Editing a helical minibinder against Sin3a

Target, paired amphipathic helix protein Sin3a from Mucorales (possibly a single domain): MDITEEHTKVIKQKDALTFLDDVRSEFPDDNNKVYQEFIAIMVDFRTKEIGTKQVLERTMQLFMGHHSLIQNFLQFLPPGHVLQKPKDLHDSTCIEITTPSGDLIIVDSTRGIVE

Starting binder, 94 residues: QEEEEEEEEEEEEEEEEEALLRWLQRYLRELEEELREFRRRRAEEEEEEEEEEEEEEEEFKFRLLVIAVLLLKRMLKRLKRRRARRRRRRRRAQ

The site was a largely hydrophobic surface formed by target helices, including Leu20, Tyr35, Phe38, Ile39, Met42, Phe45 and Phe76, with loops and polar residues alongside. The binder's second helix laid Phe60, Leu64, Ile67, Leu70 and Leu71 against it, while its first helix met target Ile39, Val43 and Arg46. Every structure and binding outcome here came from computation, not measurement. Each mutant was built on and compared with the reference, meaning the best binder so far.

1. With Y27L, R63N and R74I, the predicted interface was far worse than that of the starting reference. Binder Tyr27 had hydrogen-bonded to target Arg46, binder Arg63 to the target backbone at Lys9 and Leu77, and binder Arg74 had paired with target Asp21. The mutant could not be placed reliably, so the costly edit was unclear.

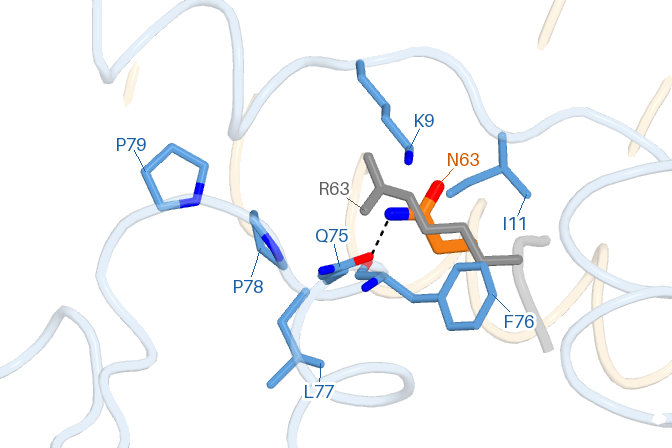
R63N near target Lys9, Ile11, Phe76 and Leu77, with the old side chain gray, the new one orange and target residues blue. Here and below, any dashes link polar atoms that lie close in one sampled model; the text goes by what most predictions agree on, which may be fewer bonds.

2. The mutant L31D, R63Y, R78Q was predicted to lower affinity sharply. Binder Leu31 had rested against target Arg46, and binder Arg78 had hydrogen-bonded to target Asn31 and Asn32. No dependable pose emerged, though tyrosine plausibly could not reproduce the backbone bonds made by binder Arg63.

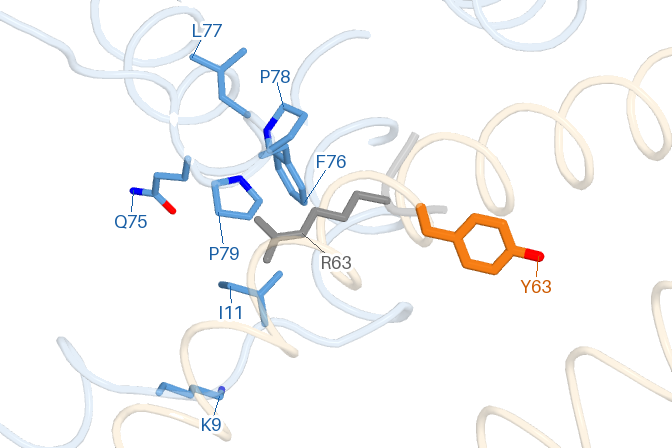
R63Y beside target Ile11, Phe76, Leu77 and Pro79.

3. In the E56Q, R74I, R78D mutant, the modelled interaction was greatly weakened. Binder Glu56 had lain against target Pro78 and Pro100, while both arginines had made polar contacts at the site's other end. The new geometry was uncertain, and the edits could not be judged individually.

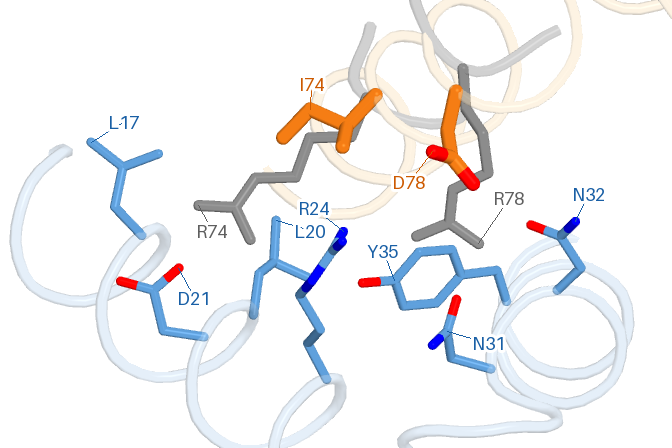
R74I and R78D overlaid on the reference pose, near target Leu20, Asp21, Arg24 and Asn32.

4. With L31Q, E56K and L72A installed, the binder was expected to be far inferior. The old side chains had touched target Arg46, Pro78 with Pro100, and Ile39, respectively. Losing two leucines or reversing a charge may have hurt, but there was no trustworthy pose to check.

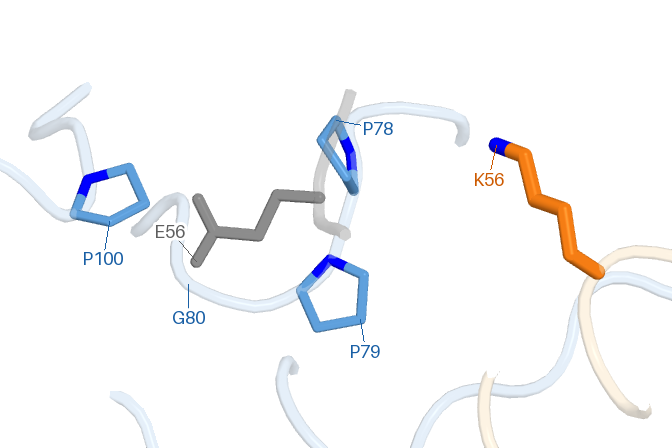
E56K overlaid on the reference pose, near target Pro78 and Pro100.

5. Making F60L, L71P and L72F severely compromised predicted binding and left the placement unresolved. Binder Phe60 had nestled among target Phe45, Val55 and Leu77, and binder Leu71 among target Leu20, Tyr35, Phe38 and Ile39. Proline, which interrupts helical hydrogen bonding, was a natural suspect, although shrinking the phenylalanine could also have contributed.

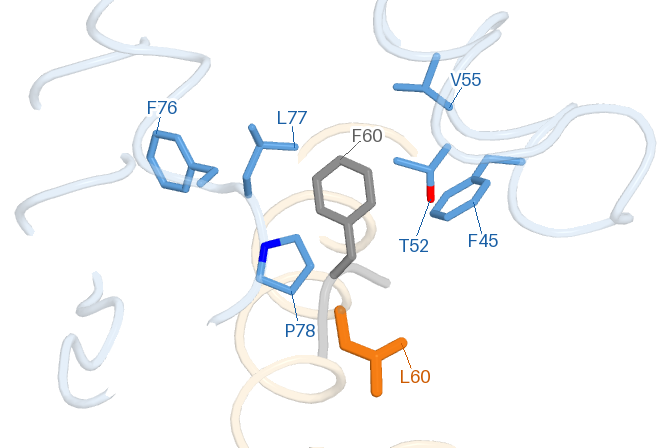
F60L overlaid on the reference pose, among target Phe45, Thr52, Val55 and Leu77.

6. For L20G with E57L, the computed interface fell far below the reference, with no settled pose. Binder Leu20 and Glu57 had only grazed target Gln36 and Phe45, respectively, so contacts did not explain this. Glycine may have destabilized the first helix.

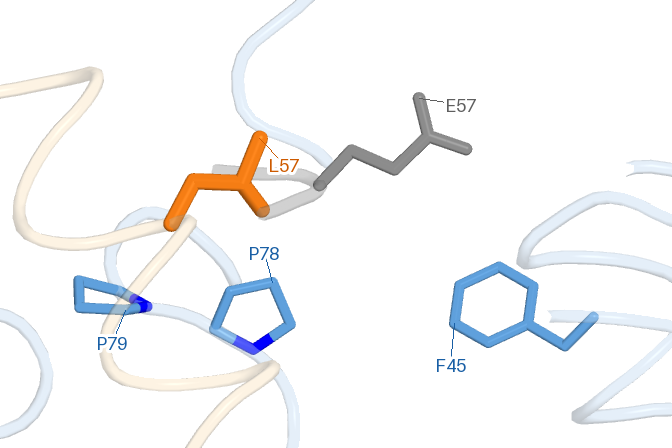
E57L overlaid on the reference pose, near target Phe45, Pro78 and Pro79.

7. The pair E34M and E59Q was predicted to be strongly affinity-lowering. Binder Glu34 had formed a salt bridge with target Arg46, and binder Glu59 had leaned on target Pro78. The new contacts were unknown, but methionine's inability to form that bridge offered one explanation.

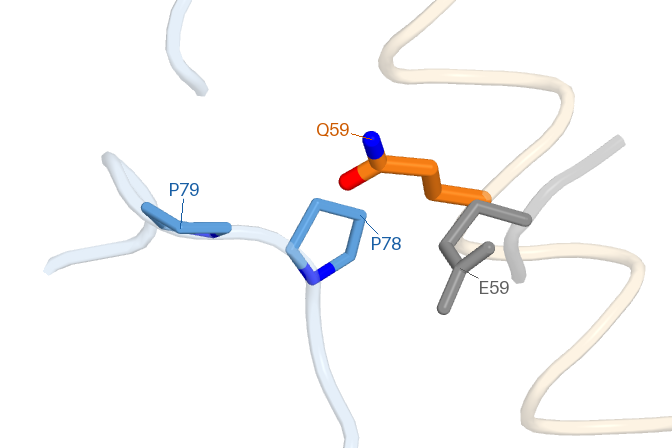
E59Q beside target Pro78 and Pro79.

8. In the L31N, E56N, F60D, L64M mutant, the computed interaction was much weaker and the pose unreliable. Binder Leu64 had contacted target Met42, Phe45 and Phe73, next to binder Phe60. Swapping that aromatic ring for aspartate probably hurt, since burying a charge among hydrophobic groups is costly.

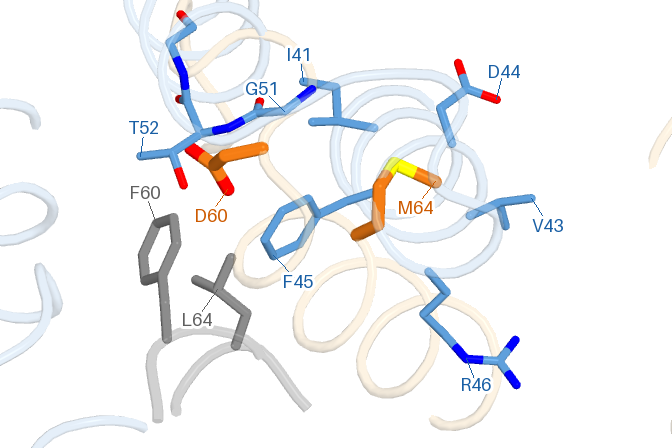
F60D and L64M overlaid on the reference pose, near target Phe45, Arg46 and Thr52.

9. Carrying E34D, L64M, L70V and R74I, the binder was predicted to be superior and became the reference. Binder Asp34 kept the bridge to target Arg46. Binder Met64 added target Val55 to its contacts, binder Val70 added target Leu20, and binder Ile74 traded the bridge to target Asp21 for packing against target Leu17. Binder Arg63 moved a backbone bond from target Lys9 to Phe76, which binder Phe60 stopped touching. Better hydrophobic fit was a plausible cause, though no edit was isolated. L64M and R74I had both appeared in losing mutants, so those losses had not ruled them out.

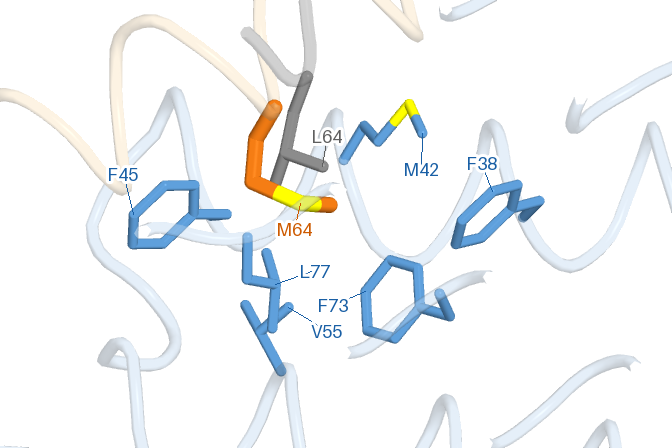
L64M among target Met42, Phe45, Val55 and Phe73.

10. Introducing M64L, V66A, V70H and R82Y badly impaired modelled binding, leaving no clear pose. Binder Val66 had touched target Gln13, while binder Arg82 had lacked a steady partner. Leucine at 64 had been accommodated originally, so suspicion fell more on the larger, polar histidine facing target Ala16, Leu17 and Leu20.

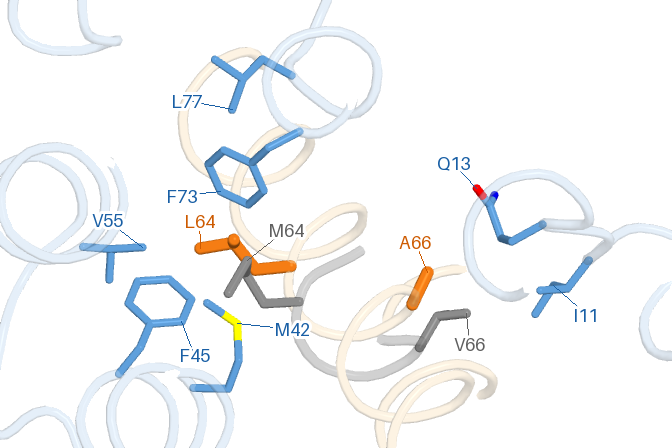
M64L and V66A with target Gln13, Met42, Phe45 and Val55.

11. The predicted interface for Y27L with R63N was worse than that of the reference. Binder Leu27 still touched target Val43 but no longer Arg46. Binder Asn63 kept target Ile11 and the backbone bond to Phe76, but lost the bond to Leu77 and the packing along Phe76 to Pro78. Other contacts shifted both ways. The shorter side chains apparently lacked the necessary reach.

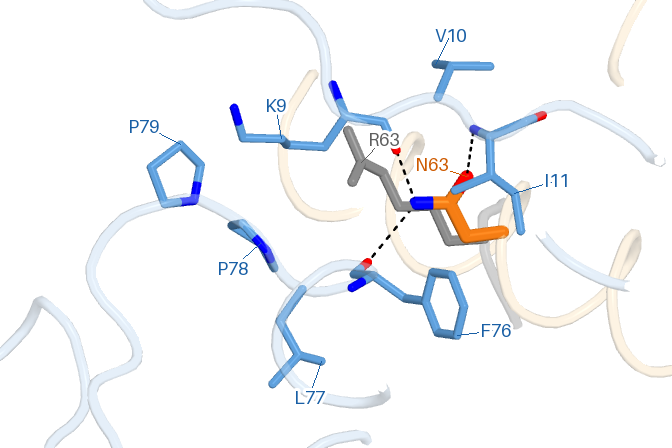
R63N beside target Ile11, Phe76, Leu77 and Pro78.

12. The mutant L31I, E59K, I67F, K73R was computed to reduce affinity heavily. Binder Ile67 had sat among target Ala16, Leu20, Phe38, Met42 and Phe76, where a phenyl ring may have been too bulky. Without a credible pose, the other edits, including the charge reversal beside target Pro78, remained candidates too.

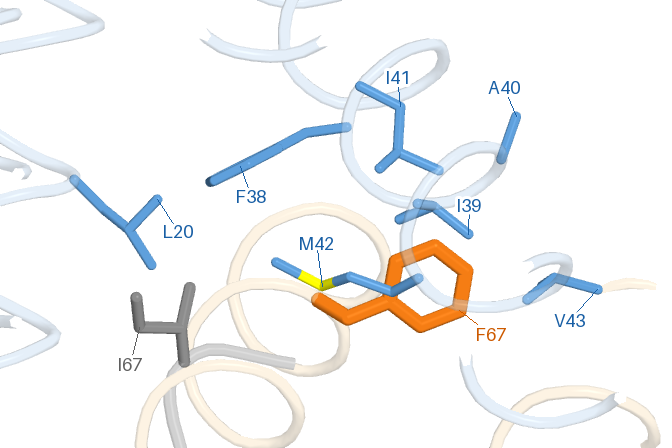
I67F overlaid on the reference pose, near target Leu20, Phe38 and Met42.

13. In the E53D, R78D mutant, the modelled interaction was strengthened, and both edits were carried forward. Binder Asp78 gave up arginine's contacts with target Asn31 and Tyr35, kept a hydrogen bond to Asn32 and gained a salt bridge with target Arg24. Binder Met75 also reached target Asn32. Binder position 53 made no consistent contact before or after, so the new charge pair seemed the likelier cause.

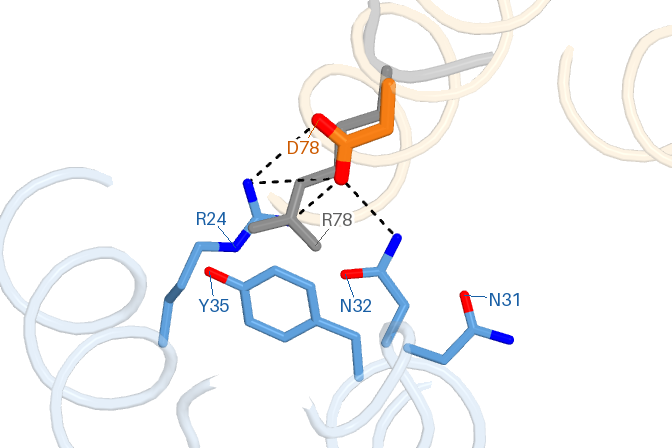
R78D with target Arg24, Asn31, Asn32 and Tyr35.

14. With E56R, I67Q and A68F in place, the binder was expected to be much poorer, and its position was uncertain. Binder Glu56 had touched target Pro100, and binder Ala68 target Met42. Glutamine at 67 may have brought an unsatisfied amide into the hydrophobic centre, while phenylalanine at 68 may have crowded it.

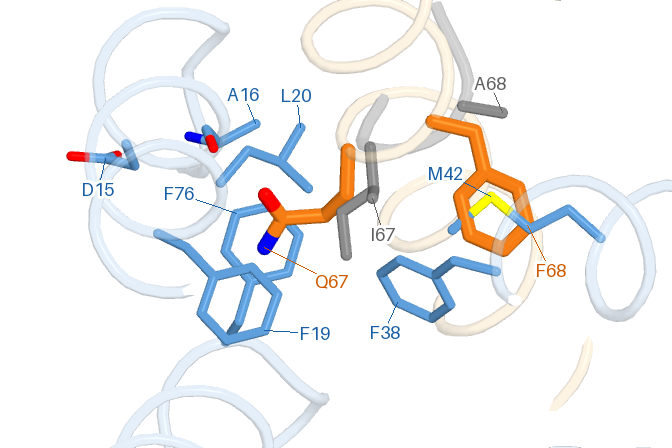
I67Q and A68F overlaid on the reference pose, near target Leu20, Phe38, Met42 and Phe76.

15. Making E30R, R63L, V70A and L71F greatly compromised predicted binding. No reliable complex emerged, but each edit had a possible cost. Binder Glu30 had paired with target Arg46, which arginine would repel. Leucine's side chain could not hydrogen-bond to the target backbone, alanine offered target Leu17 less surface, and phenylalanine added bulk against target Tyr35 and Phe38.

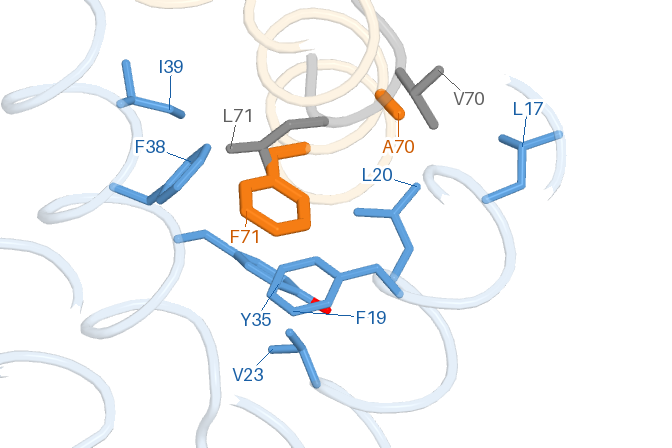
L71F and V70A among target Leu17, Leu20, Tyr35 and Phe38.

16. For K61E, V66I and L72S, the computed interface was better than that of the reference, and all three were kept. Binder Glu61 stayed against target Phe45 and gained a salt bridge with target Lys48. Binder Ile66 still met target Gln13, while binder Ser72 only brushed target Ile39. Binder Tyr27 and Leu31 lost target Arg46, and binder Met64 lost target Val55. The added charge pair may have outweighed these losses.

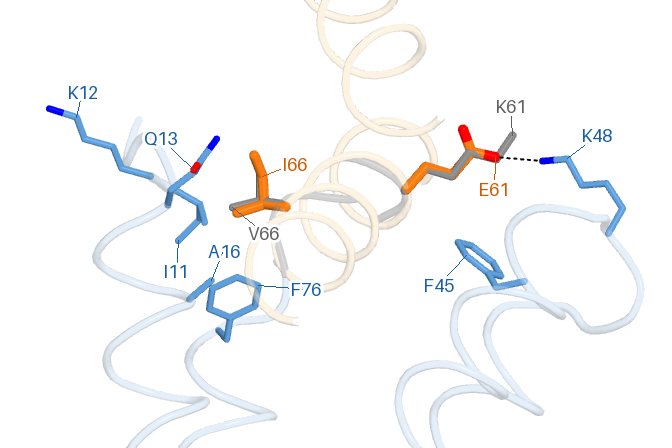
V66I and K61E with target Gln13, Phe45 and Lys48.

Mutant 16 was the best overall and was predicted to bind far better than the start. It carried E34D, E53D, K61E, L64M, V66I, L70V, L72S, R74I and R78D.

Final binder: QEEEEEEEEEEEEEEEEEALLRWLQRYLRELEEDLREFRRRRAEEEEEEEEEDEEEEEEFEFRMLIIAVVLSKIMLKDLKRRRARRRRRRRRAQ

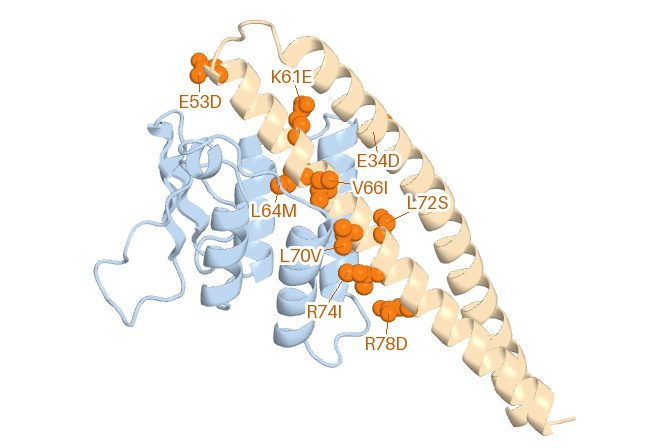
The final complex, with the target pale blue, the binder pale orange and side chains that differ from the start as orange spheres.

The predictions favored a hydrophobic face on the binder's second helix: an aromatic ring at 60, methionine at 64, a small residue at 68, and aliphatic side chains at 67, 70, 71 and 74. Around it, they favored keeping binder Tyr27 against target Val43 and binder Arg63 bonded to the target backbone at Phe76 and Leu77. Acidic binder residues suited the target's basic ones, with 30 and 34 facing Arg46, 61 facing Lys48, and 78 facing Arg24.

Because edits always came in groups, the things to avoid remained inferences: polar residues at binder positions 60, 67 or 70, aromatic bulk at 67, 68 or 71, replacing Arg63, removing the acids facing target Arg46, and proline or glycine within the helices.